# Reshaping an antibody interface against a Streptomyces WXG100 protein

The target is a Streptomyces protein of the WXG100 family, small helical proteins associated with type VII secretion. The site is a highly charged helical surface, where the starting antibody Fv placed its heavy chain over glutamates, arginines and a lysine, and its light chain over a partly hydrophobic patch.

Target sequence: MARRQREQADIEGMKASLLRLENVLGRTRQVTTSMRDQANTLGADWTGAAAGDFNAALNAWLDDCATVERQLEIVTERLRKSTGEHARALTGTGDGAGGPTEGKRTG

Starting Fv: VH: EVQLVESGGGLVKPGGSLKLSCAASGFTFSEYAMSWVRQSPEKRLEWVAEVRSDGSRTYYPDTLTGRFTISRDNAKNTLYLEMTSLRSEDTAMYYCASTAPDTDYWGQGTLVTVSA VL: DIVMTQSPSSLAVSVGEKVTMSCRSSQSLQDLFSPKYNLAWFQQKPGQSPKMLIYWASTRYSGVPDRFTGSGSGTDFTLTISSVQAEDLAVYYCKQYLRLITFGGGTKLEIK

In silico complex, binder last:
């Protein structure tokens, strides 16, 4: 009973963390999309060496943002998988503790 | 046992379209991000598409954006790749594969040949 | 795109010899959240799908023999086979997953 309650609370905490990560990912994408759109608008009529330097710096920054987004995605997907594994273990599927009433088994 | 089985490959003329499928079994498909990876006749490997485990995000290399569309149906445990405006350089073996850095699920591939 | 360059393109060695092959990236592959590198090594035997040997630059995938060792940092990475076996005949690819995914051109290992 105490172990089951602790495991359920862990799953609820993992789900809450997933929602927060999804919000961060969504906001990050909104910012990078907006910045790309603004850069394209600016670059359409602005030329010369200074415009070239600005575009190079902005594209490097956007690449860094894409790297952050990718790395957060990896963490989010790993947490999603772990949350599903814990939830299945709580219901008695997979490699749950020996002796409880049989739930589903996965191969 | 984990299995990924690709299908839908074949011969198609340049400018044509093709939709590949990958049937997954032996693991909880809806928890895994999935990719398509192709291998040219020269044995070069190229990642061509990725979809998040819940289907909510897709990723492509810039050179293929707009021609290829990855999708998944988690109720059917199936991954898809829709390819349009095919060119001879798209001729390759197309593999269905898992994406996560610590996971190594691959199918045996389906051959796509683009030739007049 | 992050360009991955492998060398040599091919080599041939005798059973029991040590083999070292190189993978270089056009940018550092250091992970943002850990002291790891977003680099994997794959082995592809004739007629088979690729199989993962190493991920995070130096972590062996499950079931991979100890003779396979990944090392390196930043932009320079090495796969080492300490004592080559006949079954190691394959093409070896590196892959980066820091931003999108790109593969190296491969190193073909032949056994004399």
């Amino acid at each position: 009973m105490a172990r089951r309650q602790r495991e359920q609370a862990d799953i609820e905490g993992m789900k809450a963390s997933l929602l927060r990560l999804e919000n961060v990912l969504g906001r990050t994408r909104q910012v990078t999309t907006s910045m790309r759109d603004q850069a394209n608008t600016l670059g359409a009529d602005w030329t010369g060496a200074a415009a070239g330097d600005f575009n190079a710096a902005l594209n490097a920054w956007l690449d860094d943002c894409a790297t952050v987004e990718r790395q957060l995605e990896i963490v989010t997907e790993r947490l999603r998988k772990s949350t599903g594994e814990h939830a299945r273990a709580l219901t008695g599927t997979g490699d749950g503790a020996g002796g409880p009433t049989e739930g589903k088994r996965t191969g | 046992e984990v299995q990924l089985v690709e299908s839908g490959g074949g011969l198609v003329k340049p400018g044509g379209s093709l939709k590949l499928s990958c049937a997954a079994s032996g693991f909880t498909f809806s928890e895994y991000a999935m990719s398509w990876v192709r291998q040219s006749p020269e044995k070069r490997l190229e990642w061509v598409a990725e979809v998040r485990s819940d289907g909510s995000r897709t990723y492509y290399p810039d050179t293929l954006t707009g021609r290829f569309t990855i999708s998944r149906d988690n109720a059917k445990n199936t991954l898809y790749l829709e390819m349009t405006s095919l060119r001879s350089e798209d001729t390759a073996m197309y593999y269905c594969a898992s994406t996560a850095p610590d996971t190594d699920y691959w199918g045996q591939g389906t051959l796509v040949t683009v030739s007049a | 795109d992050i360009v991955m360059t492998q060398s040599p393109s091919s080599l041939a060695v005798s059973v029991g010899e040590k083999v070292t092959m190189s993978c270089r990236s056009s940018q550092s592959l250091q992970d943002l959240f850990s002291p790891k590198y977003n680099l994997a090594w794959f082995q592809q035997k004739p007629g088979q799908s690729p199989k993962m040997l190493i991920y995070w630059a130096s972590t062996r995938y499950s079931g991979v023999p100890d003779r396979f060792t990944g090392s390196g940092s930043g932009t320079d990475f090495t796969l080492t086979i300490s004592s080559v076996q006949a079954e190691d005949l394959a093409v070896y690819y590196c892959k980066q997953y820091l931003r999108l995914i790109t593969f190296g051109g491969g190193t073909k290992l032949e056994i004399k």

No experimental measurements were used, so all structures and binding effects are computational predictions. Numbering is sequential along each chain. Antibody residues are marked heavy or light, and unmarked residues belong to the target. Each variant was built on the current lead, which changed only when a variant was predicted to surpass it.

## CDR-L1, CDR-L3 and the base of CDR-H2

With light S34E, the starting design was predicted to be outperformed. In CDR-L1, light Ser34 had made no lasting contact, whereas the glutamate grazed Arg78. Light Lys36 also came near Arg78, and heavy Tyr59 gained a hydrogen bond to Arg29. An acid plausibly suited this positive neighbourhood, though so faint a contact explains little. This variant became the current lead.

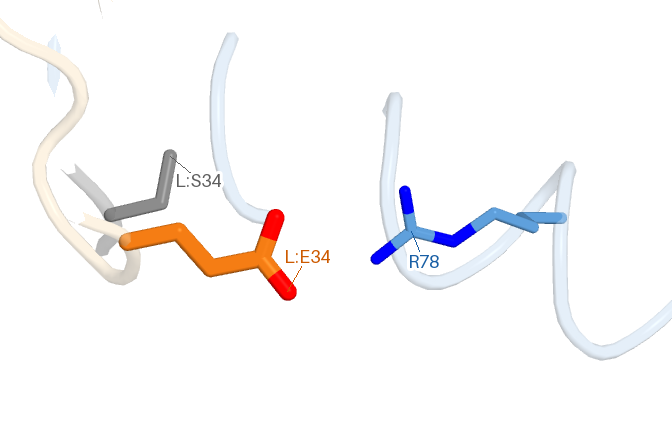
Light S34E beside Arg78, with the old side chain gray, the new one orange and target residues blue. Throughout, dashed lines are the polar contacts of just the one model drawn; the discussion ignores those that don't recur across predictions.

Heavy E50Q, in CDR-H2, was likely a far poorer binder than the current lead. Heavy Glu50 had formed a salt bridge with Arg70, and with glutamine the complex could not be placed reliably. Glutamine keeps the size but removes the charge, which suggests that this ion pair anchored the interface.

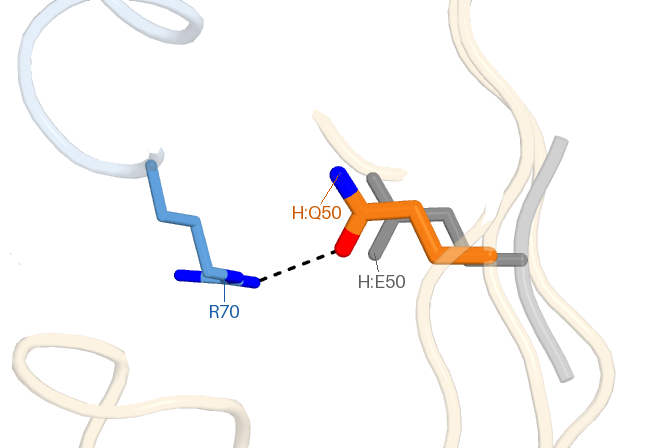
Heavy E50Q and the target's Arg70.

Following light R99S, the antibody was predicted to bind about as tightly as the current lead. In CDR-L3, light Arg99 had rested against Asp63, Ala66 and Thr67, hydrogen-bonding to the last. Serine only brushed Thr67. The antibody repositioned, with heavy Arg52 losing its salt bridges to Glu22 and Glu73 while heavy Arg57 paired with Glu73, perhaps in compensation.

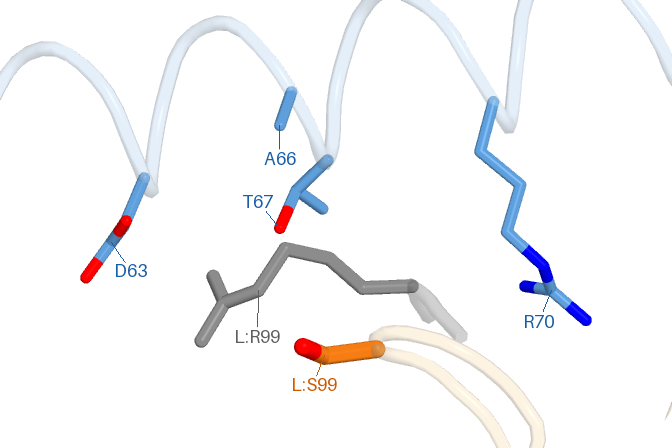
Light R99S with Asp63, Ala66, Thr67 and Arg70.

## The heavy-chain loops and their light-chain neighbours

With heavy F27W/D54G and light D31Q, the current lead was expected to remain the better binder. Heavy position 27 stayed off the target, heavy Gly54 gave up a faint contact with Arg80, and light Gln31 turned a glancing contact with Gln71 into a hydrogen bond. Elsewhere, the bond from heavy Tyr32 to Lys81 disappeared, as did the bridges from heavy Arg52 to Glu22 and Glu73. No single substitution could be blamed.

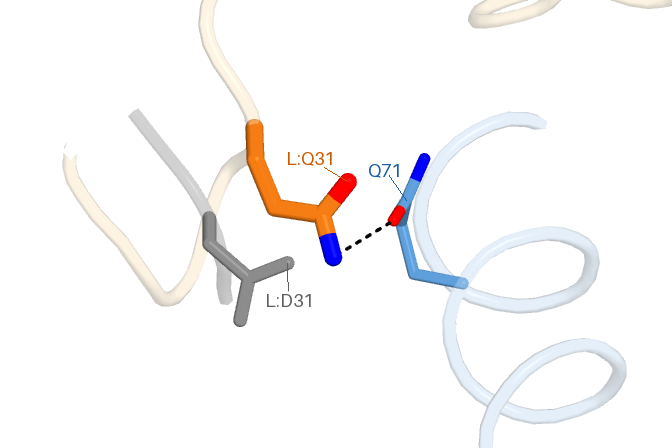
Light D31Q beside Gln71.

Heavy G26A/F27L/D54F was likely on par with the current lead. The CDR-H1 positions, 26 and 27, made no sustained contact before or after. Heavy Phe54 lay against Glu22 and Arg80, where the aspartate had only skimmed Arg80. The binding geometry changed and heavy Arg52 again released Glu22 and Glu73, so gains and losses may have cancelled.

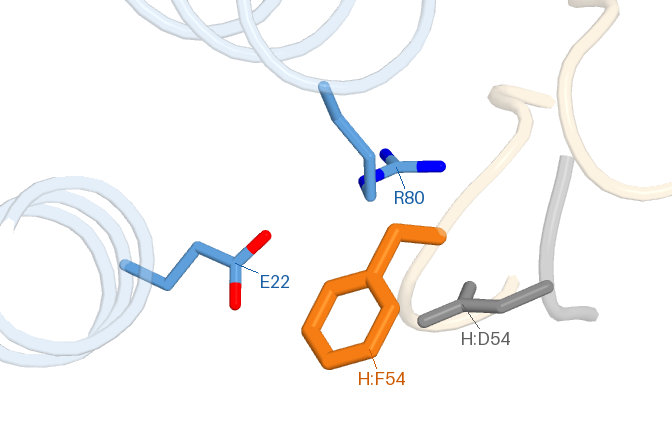
Heavy D54F with Glu22 and Arg80.

After light R99K, predicted binding was about as tight as the current lead's. Lysine formed a salt bridge with Asp63 and still touched Thr67, but lacked the arginine's hydrogen bond. Since serine had also been tolerated, neither length nor charge appeared essential here.

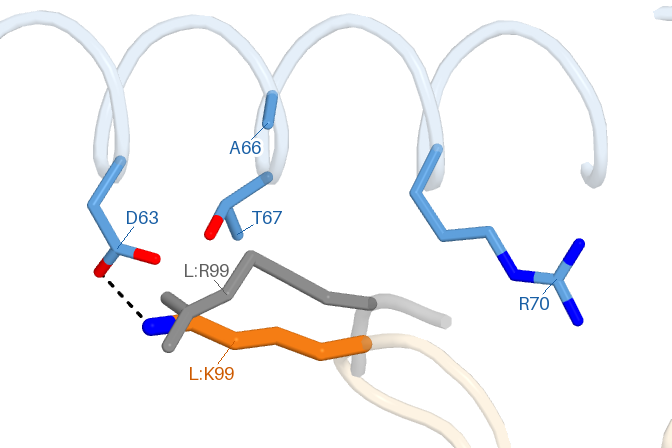
Light R99K with Asp63, Ala66, Thr67 and Arg70.

Against heavy T28D, the current lead was predicted to stay ahead. In CDR-H1, heavy Thr28 had just reached Arg88, but aspartate held no contact despite its complementary charge. The antibody settled differently, separating heavy Pro101 from Ile74 and heavy Arg52 from Glu22. The cost may have come from this wider rearrangement.

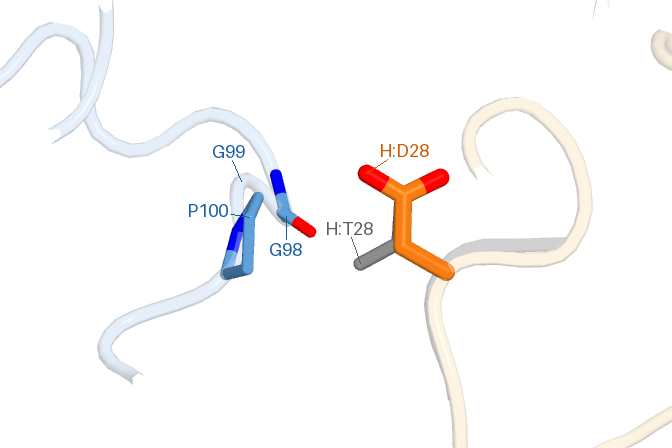
Heavy T28D with Gly98, Gly99 and Pro100, the old binder laid onto the new pose.

## CDR-H2 along the target's helices

Heavy Y59H was likely a better binder than the current lead. Heavy Tyr59 had touched and hydrogen-bonded to both Arg29 and Glu73, whereas histidine kept only the interactions with Glu73. A smaller polar ring may have fitted more comfortably among these charges, although the contacts alone did not account for the gain. This variant became the current lead.

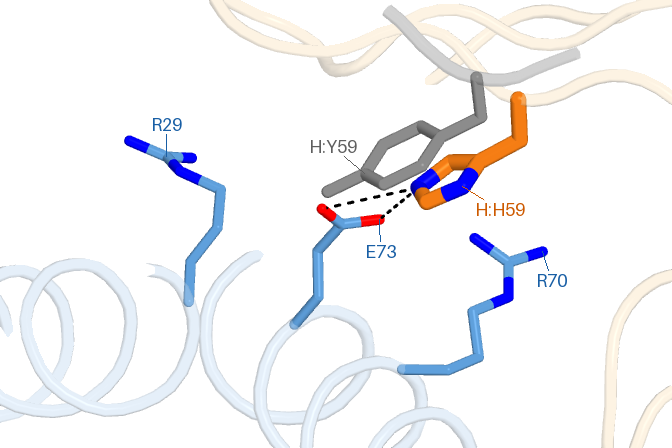
Heavy Y59H with Arg29, Arg70 and Glu73.

Following heavy E31D/R52Y/R57S, the antibody was predicted to bind far less tightly. Heavy Asp31 preserved the contact with Lys81 and the salt bridge to Arg88. Heavy Ser57 hydrogen-bonded to Arg29, removing a close approach of positive charges but also a bridge to Glu69. Heavy Tyr52 leaned on Leu25, Glu73 and Thr76 in place of the arginine's bridges to Glu22, Glu73 and Glu77, and heavy Ser53 lost its hydrogen bonds to Glu77. Removing the positive charge from this acidic cluster was a plausible cause, though not isolated here.

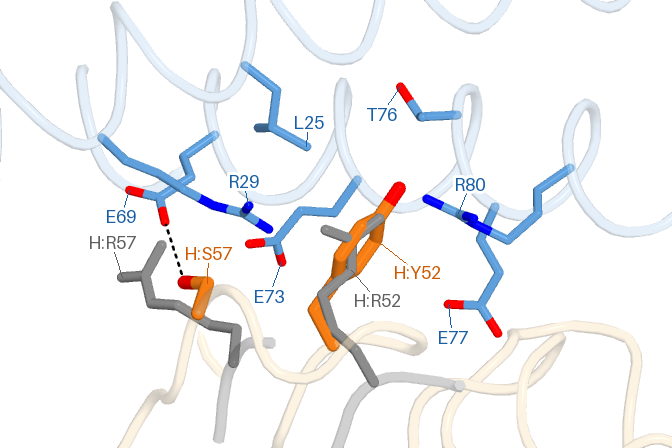
Heavy R52Y/R57S with Leu25, Arg29, Glu69, Glu73, Thr76, Glu77 and Arg80.

With heavy D54Y, the current lead was expected to remain the stronger binder. In that lead, heavy Asp54 formed a salt bridge with Arg80 while sitting near the similarly charged Glu22 and Glu77. Tyrosine removed that repulsion but lay against Arg80 alone, and the complex rearranged, parting heavy Glu31 from Lys81. The ring apparently gained too little surface to repay the lost bridge.

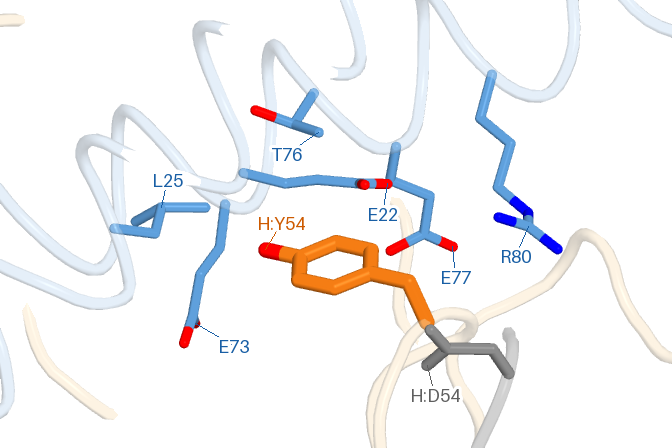
Heavy D54Y with Glu22, Leu25, Glu73, Thr76, Glu77 and Arg80.

## CDR-H3 and CDR-L2

Heavy T103Q was likely level with the current lead. In CDR-H3, heavy Thr103 had hydrogen-bonded to Lys81, which glutamine only grazed, while heavy Thr28 gained contact with Arg88. An exposed hydrogen bond competes with water, so this one may have been worth little.

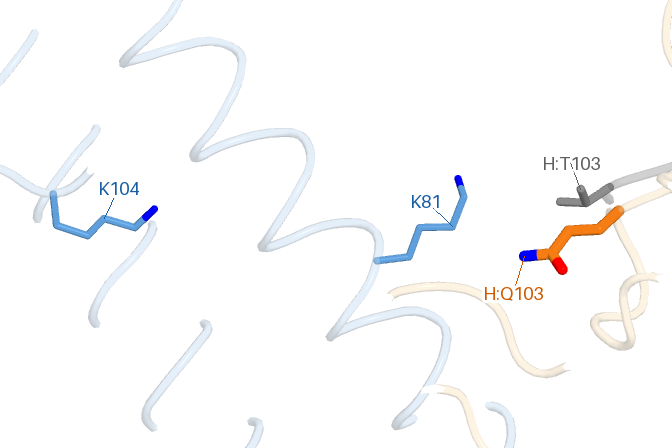
Heavy T103Q with Lys81 and Lys104.

After light Y61D, the antibody was expected to bind about as tightly as the current lead. In CDR-L2, light Tyr61 had rested against Lys104 in the target's C-terminal tail, and aspartate found no stable partner. This glycine-rich tail is probably flexible and may offer little grip.

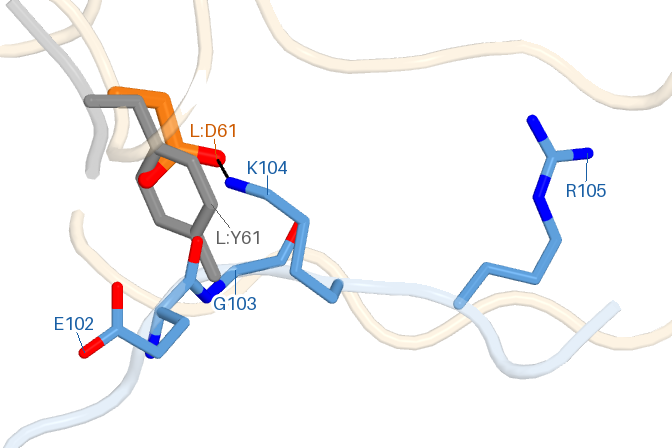
Light Y61D with Glu102, Gly103, Lys104 and Arg105.

## Around Glu77 and Arg29

With heavy R52F, the current lead was predicted to be the better binder by far. Phenylalanine lay against Glu73 and Glu77 but could not reproduce the arginine's salt bridges with them or with Glu22, and the antibody shifted. This single substitution supported the inference from the earlier tyrosine variant: the acidic patch favored a positive partner over an aromatic ring.

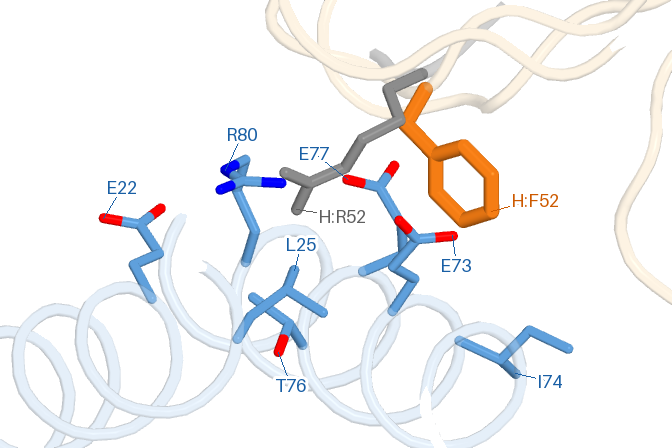
Heavy R52F with Glu22, Leu25, Glu73, Ile74, Thr76, Glu77 and Arg80.

Heavy R57K was likely a much poorer binder than the current lead. Lysine retained both the bridge to Glu69 and the unfavorable proximity to Arg29, but no longer lay against Arg29. Arginines can stack their flat guanidinium groups, so lysine may have kept the repulsion without that compensation. Still, the contact change was small for so large a drop.

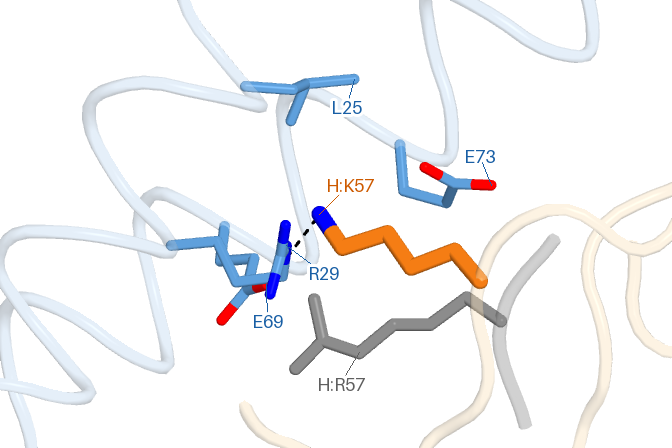
Heavy R57K with Leu25, Arg29, Glu69 and Glu73.

Following heavy S53R and light N38D/S62G, predicted binding was weaker. Heavy Ser53 had hydrogen-bonded to Glu77 and Arg80. Arginine touched both without those bonds and brought its positive charge near Arg80. Light position 38 still brushed Gln71, and light position 62 stayed clear of the target. The antibody moved, and heavy Glu31 lost Lys81 and Arg88. The arginine was the likeliest cause, but was never tested alone.

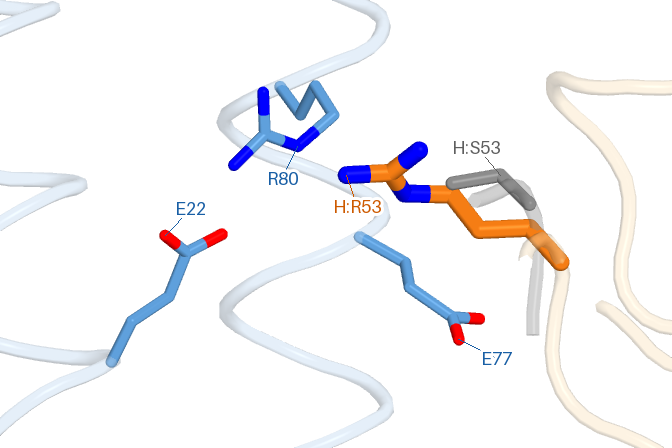
Heavy S53R with Glu22, Glu77 and Arg80.

With heavy E31D/D54W/R57S, the current lead was predicted to be outperformed by a wide margin. Heavy Asp31 kept Lys81 and Arg88, though it approached the acidic Glu85. Heavy Trp54 exchanged the aspartate's Arg80 bridge and nearby repulsions for broad contact with Glu22, Glu73, Thr76, Glu77 and Arg80. Heavy Ser57 gave up the Glu69 bridge but hydrogen-bonded to Arg29 and Glu73, with no positive charge to oppose Arg29. As the antibody resettled, heavy Arg52 released its bridges to Glu22 and Glu73 and kept the one to Glu77.

The indole may have covered the aliphatic stems of these side chains more fully than the smaller rings had. However, no substitution was isolated, and heavy E31D/R57S had fared badly alongside R52Y, so the credit belonged to the combination. It became the current lead.

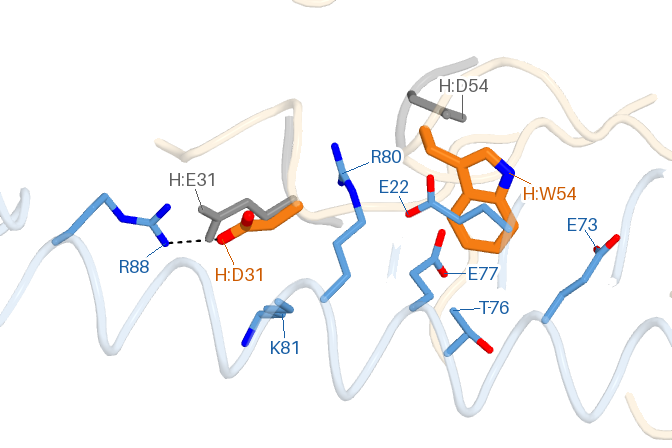
Heavy E31D/D54W with Glu22, Glu73, Thr76, Glu77, Arg80, Lys81 and Arg88.

## The light framework and heavy position 59

Light Y55A was likely on par with the current lead. Neither the framework tyrosine nor the alanine maintained contact with the target, consistent with a position outside the interface.

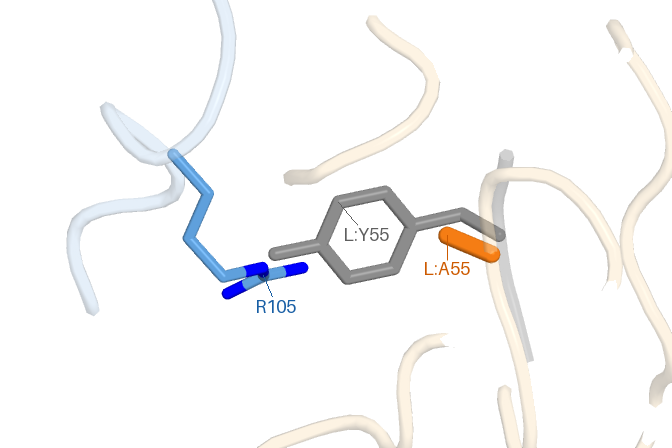
Light Y55A and the target's Arg105.

After heavy H59Q, the antibody was predicted to bind less tightly. In the current lead, heavy His59 hydrogen-bonded to Arg29 and Glu73 and lay against Arg29 and Arg70. Glutamine still touched Arg29 but bonded to Arg70 instead, and the backbone of heavy Thr58 lost its hydrogen bond to Arg29. A compact, rigid ring may have organized this network better than a flexible amide.

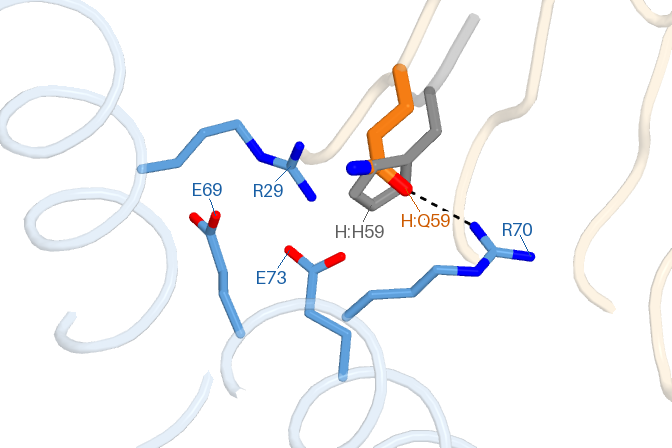
Heavy H59Q with Arg29, Glu69, Arg70 and Glu73.

## What this target wants from a binder

The best design carried light S34E and heavy E31D/D54W/R57S/Y59H. It was predicted to bind far better than the starting Fv, with a confidently modelled interface.

Final Fv: VH: EVQLVESGGGLVKPGGSLKLSCAASGFTFSDYAMSWVRQSPEKRLEWVAEVRSWGSSTHYPDTLTGRFTISRDNAKNTLYLEMTSLRSEDTAMYYCASTAPDTDYWGQGTLVTVSA VL: DIVMTQSPSSLAVSVGEKVTMSCRSSQSLQDLFEPKYNLAWFQQKPGQSPKMLIYWASTRYSGVPDRFTGSGSGTDFTLTISSVQAEDLAVYYCKQYLRLITFGGGTKLEIK

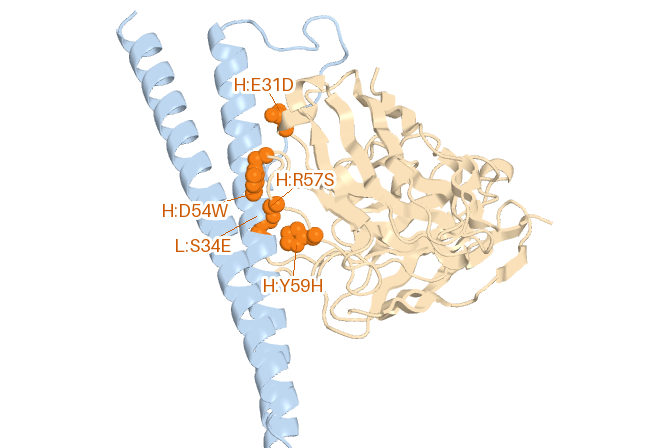
The whole final complex, target pale blue and binder pale orange, with side chains that differ from the start as orange spheres.

The predictions favored an interface centred on CDR-H2, with an acid at heavy 50 for Arg70 and arginine at heavy 52 for Glu77. Around these, they favored a small hydrogen-bonding residue at heavy 53 and histidine at heavy 59, between Arg29 and Glu73. Tryptophan at heavy 54 and serine at heavy 57 were favored as a set with heavy Asp31, which faced Lys81 and Arg88.

On the light chain, glutamate was preferred to serine at position 34. Light Leu32 and Phe33 covered Val68, Gln71, Leu72 and Val75, and the backbone of light Leu98 bonded to Gln71, though none of these positions was varied. Light 55, 61 and 99 and heavy 103 tolerated the changes tried.

The predictions argued most strongly against neutralizing heavy Glu50, putting an aromatic ring at heavy 52, or placing lysine at heavy 57. They also disfavored aspartate at heavy 28, tyrosine at heavy 54, glutamine at heavy 59 and, less certainly, arginine at heavy 53.